# Mutating an antibody Fv against a DUF19 protein

The target was a DUF19 domain-containing protein from Araneus ventricosus.

Target sequence: MKTKLCIASLLSFLILYGDCNVSQNFNDEKVVSCYLHFLCDLHETDPVYQLVEESTDKVKVKFWEIMKEVYDAIDGQSREDFELYKVTICNYTEEGRKASVNEFASLGFEYGLAACVNPYSKLCKEGNDFIMRAAAYVKGITESDECK

Starting Fv, with VH and VL each numbered sequentially: VH: EVQLQESGPSLVKPSQTLSLTCSVTGDSITKRLWSWIRKFPGNKLEYMGYILGEELTFYHPSLKSRISITRDTSKNQHYLQLSSVTTEDTATYYCANLHKGYWGEGTLVTVSA VL: DIVLTQSPATLSVTPGDSVSLSCRASQSGVTALHWYQQKSHESPRLLIKYVDVRMSGIPSRFSGSGSGTDFTLSINSVETEDFGMYFCQQNNNRLYTFGGGTKLEIK

Predicted starting complex, target first:
């Protein structure tokens, strides 16, 4: 993986940073399990939906394009489509949930690399902002009593 | 309905460059990861590489010195070039988006004198 | 690279039989394991994504299972249209790899 993009995204969440150095599967397993617990067991959709909604239009469009690529049932980008995403993924087996989240993260990383071919572009900066806010969210839930 | 169609020569001489086109209808090539895969005689599938976005590419390490994947957004096409071919490059070549499971029909390319 | 080993290489059955096709990964950490069907002169058709998620329009007689390094595609009551090649495929760190395939043929 490209060291210079990792440096440009150094404040990015460990999922993307881990991909720059080593296989993300081992570094991300606790994060993925915690995210799925909050989504499927605690039914907490608002924080993640708000991370997306607070993003710029170009970042939101990219988020939903990836969502549609990973999850066959998703065709729109509304609040209702986010609830459909939750229902869809939470009906998978535990392995299917993890696999699909890893695919989403992997595609998000590849789209981030593409956006940051020019690391000073507006799209790169806006994508990194989303990634940093998402990283803060997952760090918070991973350190909570629900995921220790 | 997304459709992919490979096109290009079916016969290429050794040491030449193999050039193939993937034409995509029903989706924009700028918004998805587009891959090339080949199937050798004997049914072995080999992943070759992808292109994404503004020319972010990934090439399988075994091919990295010989492969180029490019695009033309105005034609909604992406292209494979494989240089210095040998008879071992004889295969059916597919373009695909592996995440949605979209595959072209494939095109057989034979490398022979 | 993660090597996917499919067995058996050929499986001869009578329509109505139920079968299991095996895919074994050379290492753990397979993040996405998919199953394809390819009939003669056709492109690959994605049957199952993420180990066990059946794609829209795929008959319920197809199911997937497994974890770790051992994955299985099951076909309950094989129909004549099911004969052909079956591949598993994994996606790990962009080095996508495919199994060698299992040919399902009429006995």
């Amino acid at each position: 993986m490209k060291t210079k993009l990792c440096i440009a995204s150094l404040l990015s969440f460990l999922i993307l940073y881990g991909d720059c150095n080593v296989s993300q599967n081992f570094n991300d397993e606790k994060v993925v399990s915690c995210y799925l617990h909050f989504l499927c067991d605690l039914h907490e959709t608002d924080p993640v939906y708000q991370l997306v909604e607070e993003s710029t239009d170009k970042v939101k469009v990219k988020f939903w394009e990836i969502m549609k690529e990973v999850y066959d049932a998703i065709d729109g980008q509304s609040r209702e489509d986010f609830e459909l995403y939750k229902v869809t993924i939470c009906n998978y087996t535990e392995e299917g949930r993890k696999a699909s989240v890893n695919e989403f993260a992997s595609l998000g990383f590849e789209y981030g690399l593409a956006a940051c071919v020019n690391p000073y572009s507006k799209l790169c900066k806006e994508g990194n902002d989303f990634i940093m806010r998402a990283a803060a969210y997952v760090k918070g839930i991973t350190e909570s009593d629900e995921c220790k | 309905e997304v459709q992919l169609q490979e096109s290009g020569p079916s016969l290429v001489k050794p040491s030449q460059t193999l050039s193939l086109t993937c034409s995509v209808t029903g989706d924009s090539i700028t918004k998805r990861l587009w891959s090339w895969i080949r199937k050798f005689p004997g049914n072995k599938l080999e992943y070759m590489g992808y292109i994404l976005g503004e020319e972010l590419t990934f090439y399988h390490p075994s091919l990295k010195s010989r492969i180029s994947i490019t695009r033309d957004t105005s034609k909604n096409q992406h292209y494979l070039q494989l240089s210095s071919v040998t008879t071992e490059d004889t295969a059916t070549y597919y373009c695909a988006n592996l995440h949605k499971g979209y595959w072209g029909e494939g095109t057989l390319v034979t490398v022979s004198a | 690279d993660i090597v996917l080993t499919q067995s058996p290489a050929t499986l001869s059955v009578t329509p109505g039989d139920s079968v299991s096709l095996s895919c074994r990964a050379s290492q753990s950490g397979v993040t996405a394991l998919h199953w394809y069907q390819q009939k003669s002169h056709e492109s690959p058709r994605l049957l199952i994504k993420y180990v066990d998620v059946r794609m829209s329009g795929i008959p319920s007689r197809f199911s997937g299972s497994g974890s770790g390094t051992d994955f299985t595609l099951s076909i309950n009551s094989v129909e004549t249209e099911d004969f052909g090649m079956y591949f598993c495929q994994q996606n790990n760190n962009r080095l996508y790899t495919f199994g060698g395939g299992t040919k399902l043929e009429i006995k």

Every structure and outcome here reflects a computed prediction of the interface, and none was measured in an experiment.

## The VH loops and the VL CDR2 edge

Variant 1 combined VH L52K with VL Y50W/V53L. VH L52 had rested against target E110, Y111 and A114. VL Y50 had hydrogen-bonded to the backbone of target V70 and lain against V70, A99, S100 and E103, while VL V53 touched target Y92. The variant ranked far worse than the starting design, which remained the baseline. It could not be placed reliably on the target. A charge in the leucine's packing site or an oversized ring in the tyrosine's might have been responsible, but the mutations were not separated.

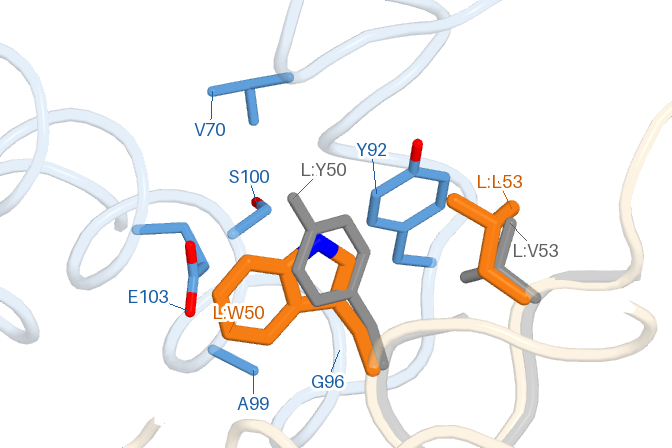
VL Y50W/V53L overlaid on the baseline pose near target V70, Y92 and E103, with old side chains gray, new ones orange and target residues blue. In every panel, a dashed line is a polar contact in that particular model; a bond that most other predictions lack is treated as absent in the text.

Variant 2 carried only VH R32K, at an arginine that had formed a salt bridge with target E69. It ranked far worse, and no dependable pose emerged. Lysine kept the positive charge, so the site probably needed the reach of arginine or the hydrogen-bonding geometry of its flat guanidinium group.

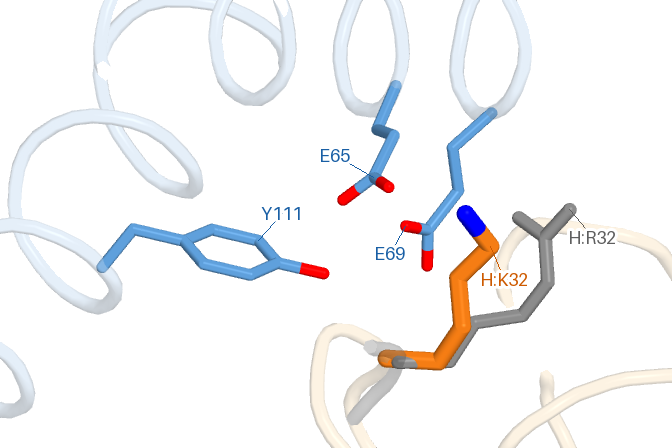
VH R32K overlaid on the baseline pose, with target E65, E69 and Y111.

Variant 3 joined VH R32K/N97D to VL N91D. Alongside the salt bridge from VH R32, VH N97 had hydrogen-bonded to target E69, and VL N91 to target E103. The combination ranked far worse, with its placement uncertain. Aspartates facing glutamates would be expected to repel them, but VH R32K had been damaging enough alone to obscure any added cost.

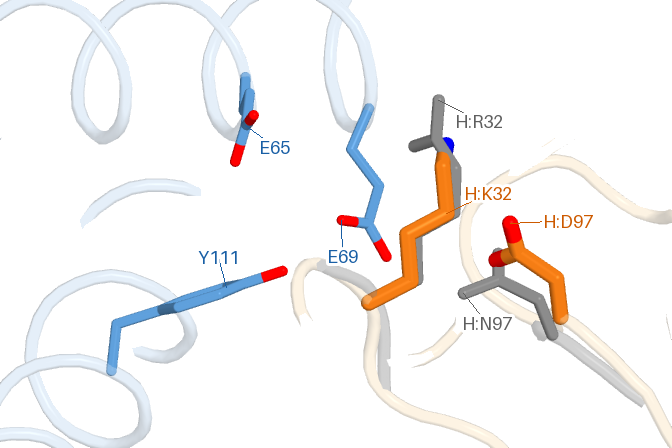
VH R32K/N97D superimposed on the baseline pose beside target E65, E69 and Y111.

Variant 4 introduced VL M55R, where the methionine had only grazed target D72. This design ranked better and became the baseline. The arginine lay against D72 and formed a salt bridge with it. A long, positive side chain apparently made use of an acidic loop residue that neutral methionine could not pair with.

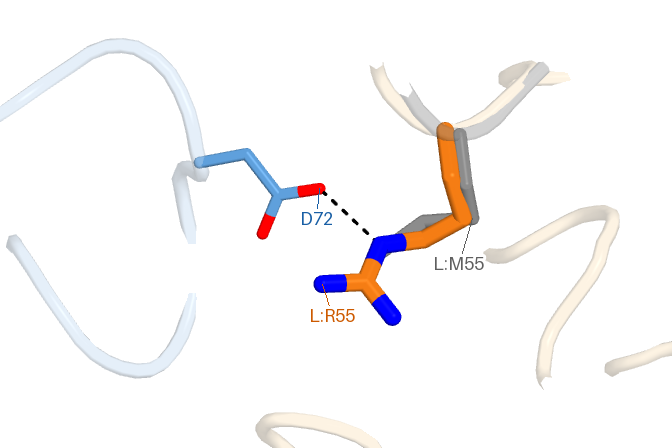
VL M55R beside target D72.

## The CDR1 loops and the surface from target T93 to E103

Variant 5 was VL T31R/Y50D/N91I. VL T31 had touched target A99, VL Y50 had spanned target V70, A99, S100 and E103, and VL N91 had hydrogen-bonded to E103. Against the updated baseline, it ranked far worse. The pose was too uncertain to show new contacts. Exchanging an aromatic ring for a carboxylate near target E103 was one plausible cause, and isoleucine's inability to replace the asparagine's hydrogen bond was another.

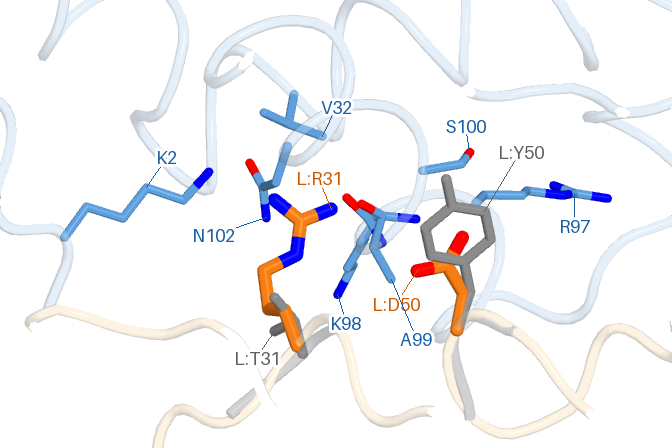
VL T31R/Y50D overlaid on the baseline pose, with target residues including K98, A99, S100 and N102.

Variant 6 made the single mutation VH K31I in CDR1. In the baseline, this lysine's backbone had hydrogen-bonded to target Y111. The result ranked far worse and gave no trustworthy pose. The backbone contact did not readily explain this, since isoleucine could in principle keep it. The lysine had paired with target E65 in the starting design, so lost charge attraction may have mattered, or the branched isoleucine may have distorted the loop.

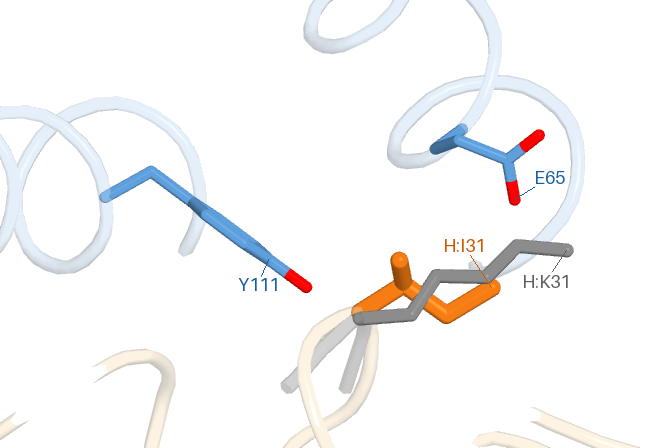
VH K31I laid over the baseline pose near target E65 and Y111.

In variant 7, the mutations were VL Y50K/D52E/N93R. VL Y50 had bridged target V70 and the helix bearing E103, VL D52 had touched and hydrogen-bonded to target T93, and VL N93 had no consistent partner. It ranked far worse, leaving the orientation of the Fv unresolved. Added positive charge was evidently not sufficient on this acidic surface, perhaps because lysine lacked the tyrosine's broad packing face.

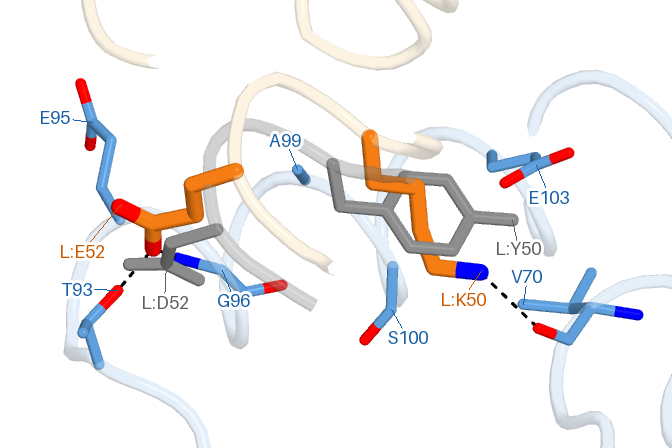
VL Y50K/D52E with target V70, T93, E95 and E103.

Variant 8 changed the aspartate that contacted target T93 on its own, through VL D52F. That mutation ranked far worse, and no reliable complex was predicted. Phenylalanine could not make the side-chain hydrogen bond and was probably too bulky for this polar loop edge.

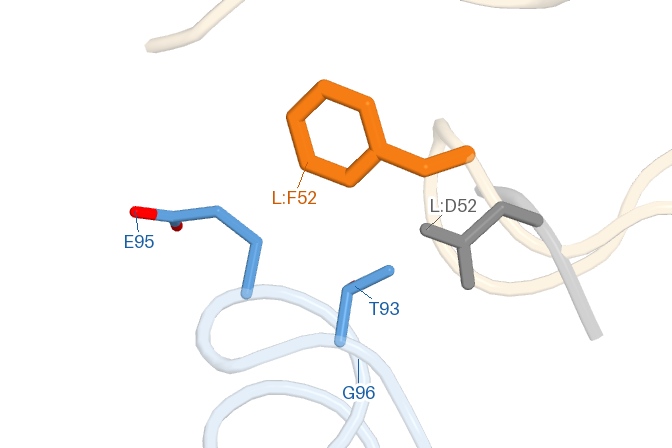
VL D52F near target T93, E95 and G96.

## VH CDR2 and the VL contacts around target V70 and E103

Variant 9 paired VH L56W with VL T31V/V53I. VH L56 had leaned on target L113 and A114, VL T31 on target A99, and VL V53 on target Y92. The ranking was essentially unchanged, so the mutations were not carried forward. The tryptophan kept the leucine's partners, reached target V117 and hydrogen-bonded to target E110. VL V31 met target N102, VL I53 touched target Y92 and G96, and unchanged VL A32 settled against target E103. These positions appeared tolerant, although the extra contacts brought no net gain.

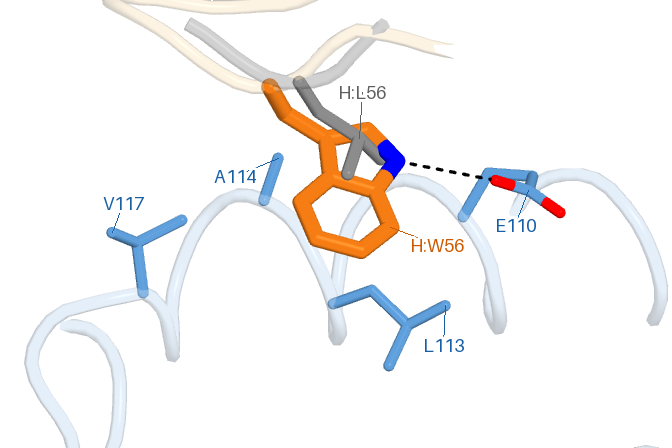
VH L56W with target E110, L113, A114 and V117.

Variant 10 comprised VH T30W and VL K49N/D52E. VH T30 had brushed target K62, and VL D52 had contacted target T93. VL K49, a framework residue, had hydrogen-bonded to the backbone of target E69 and V70 and formed a salt bridge with D72. This set ranked far worse, without an interpretable pose. Short, neutral asparagine was unlikely to replace that lysine, though the other mutations could also have contributed.

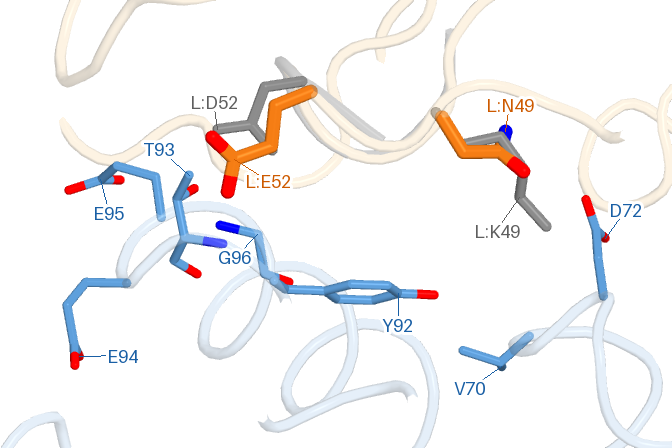
VL K49N/D52E overlaid on the baseline pose near target V70, D72, Y92 and T93.

Variant 11 was VL V51I/N91G/N93S. Of the original residues, only VL N91 had a steady contact, its hydrogen bond to target E103. The design ranked far worse. Its pose shifted: VL G91 and S93 had no lasting partners, and VL I51 only skimmed target E95. VL K49 lost its hydrogen bond to the target E69 backbone, and VL Y50 lost both its hydrogen bond and its packing with target V70. The asparagine at VL 91 may have helped position the whole chain, but it was never mutated alone.

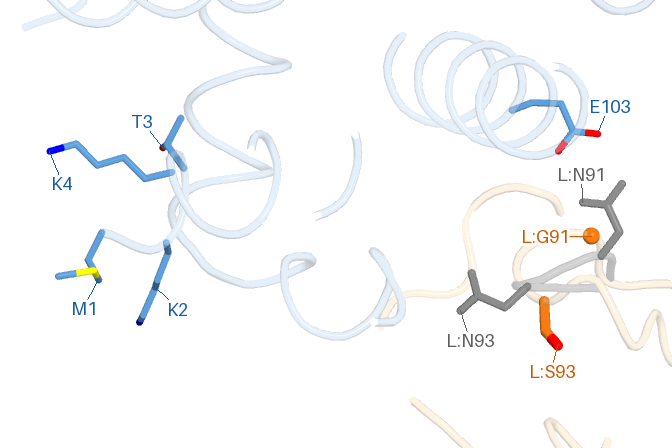
VL N91G/N93S with target M1, K2, T3, K4 and E103.

Variant 12 brought together VH G53D/L56Y and VL A32L. VH G53 had no regular contact, VH L56 had packed against target L113 and A114, and VL A32 had scarcely reached target A99 and E103. It ranked better, and all three mutations entered the baseline.

VL L32 now packed against A99 and E103. VH Y56 retained the leucine's partners and hydrogen-bonded to target E110, while VH D53 lightly touched target A114. Target E103 also gained a salt bridge from VL K49 and a hydrogen bond from VL Y50. In exchange, VL K49 lost its hydrogen bond to the target V70 backbone, VL Y50 its packing on V70, and VL D52 its packing on target T93. Fuller packing around E103 was a plausible source of the gain, though no mutation could be credited individually.

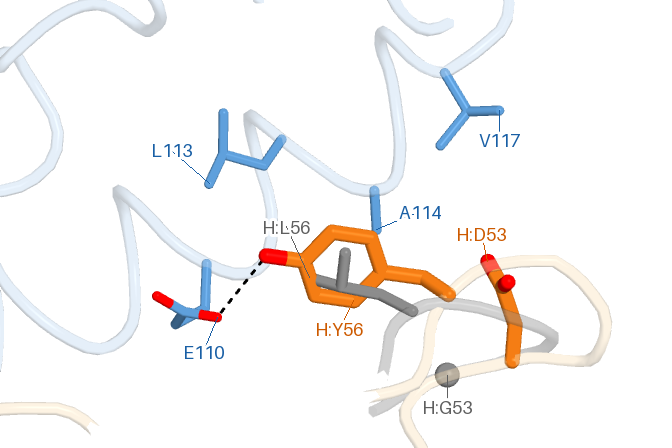
VH G53D/L56Y beside target E110, L113, A114 and V117.

## VH CDR2 and the rim of the interface

Variant 13 combined VH Y50I/D53V with VL T31V. VH Y50 had hydrogen-bonded to target E110. VH D53 had made glancing contact with target A114, as had VL T31 with target A99 and N102. The variant ranked far worse and had no well-defined placement. Because VL T31V had been tolerated in variant 9, the VH mutations were the likelier cause, perhaps through loss of the tyrosine hydroxyl that engaged E110.

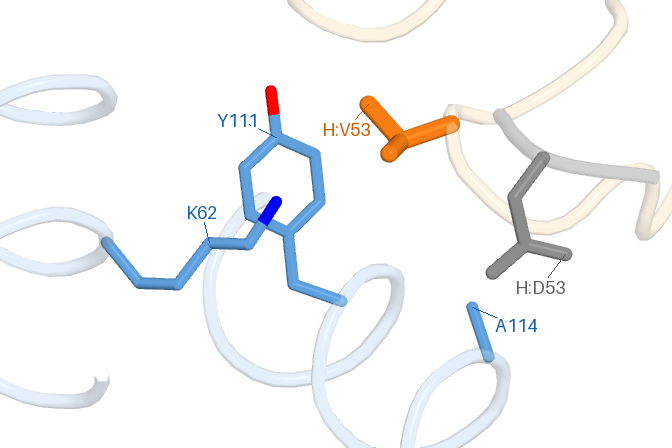
VH D53V with target K62, Y111 and A114.

Variant 14 carried VH E55G/G101D and VL V30I. VH E55 had just reached target V117, while VH G101 in CDR3 and VL V30 in CDR1 had no persistent target contact. It ranked better and replaced the baseline.

None of the new residues contacted the target steadily, so direct contacts did not explain the gain. Elsewhere, VH K31 formed a salt bridge with target E65, VH R32 hydrogen-bonded to the E65 backbone, and the backbone of VH L33 hydrogen-bonded to target E69. VH Y56 lost its hydrogen bond to target E110. The mutations may have acted indirectly, adjusting loop shapes so that VH CDR1 sat more snugly.

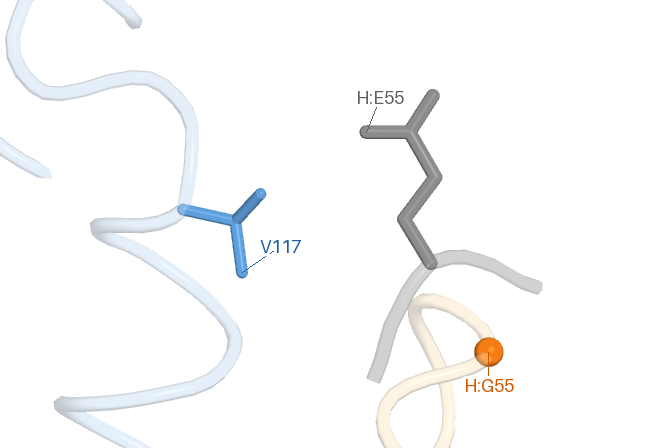
VH E55G near target V117.

## The interface as a whole

Variant 14 was the best design overall and ranked far better than the start, with a confidently predicted interface. It carried VH G53D/E55G/L56Y/G101D and VL V30I/A32L/M55R.

Final Fv: VH: EVQLQESGPSLVKPSQTLSLTCSVTGDSITKRLWSWIRKFPGNKLEYMGYILDEGYTFYHPSLKSRISITRDTSKNQHYLQLSSVTTEDTATYYCANLHKDYWGEGTLVTVSA VL: DIVLTQSPATLSVTPGDSVSLSCRASQSGITLLHWYQQKSHESPRLLIKYVDVRRSGIPSRFSGSGSGTDFTLSINSVETEDFGMYFCQQNNNRLYTFGGGTKLEIK

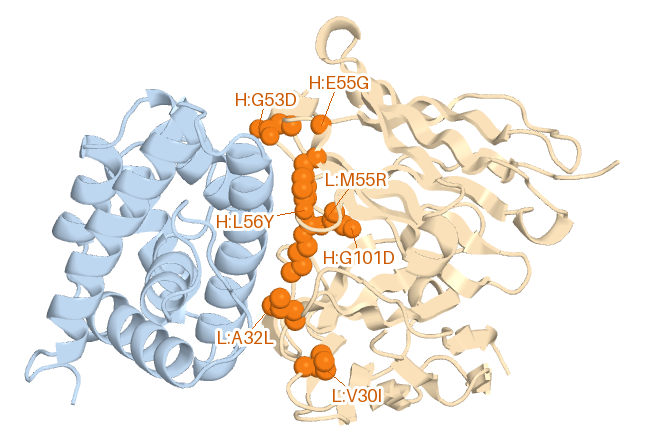
The final complex, with the target pale blue, the binder pale orange and side chains that differ from the start shown as orange spheres.

The predictions favored precisely placed positive and hydrogen-bonding side chains against the target's acidic residues. In the final model, VH K31 and R32 paired with target E65, VH N97 with target E69, and VL R55 with target D72. VL K49, Y50 and N91 engaged target E103, while VH Y50 and VL R94 engaged target E110. In VH CDR3, H99 and K100 lay against target E69. An acidic side chain fitted where it had a basic partner, as VH D53 did in target K62.

The favored designs also supplied aliphatic or aromatic packing: VH L52 and Y56 along the target helix from E110 to A114, VL L32 and Y50 over target A99 and E103, and VL V53 against target Y92. VH 56 accepted either of the aromatic replacements tried.

Single mutations gave the firmest guidance. The predictions favored arginine at VL 55 and disfavored VH K31I, VH R32K and VL D52F, even though VL D52 was no longer among the main contacts in the final model. The combined mutations argued, less conclusively, against replacing VH Y50 or L52 or VL K49, Y50 or N91, and against placing carboxylates directly opposite target E69 or E103.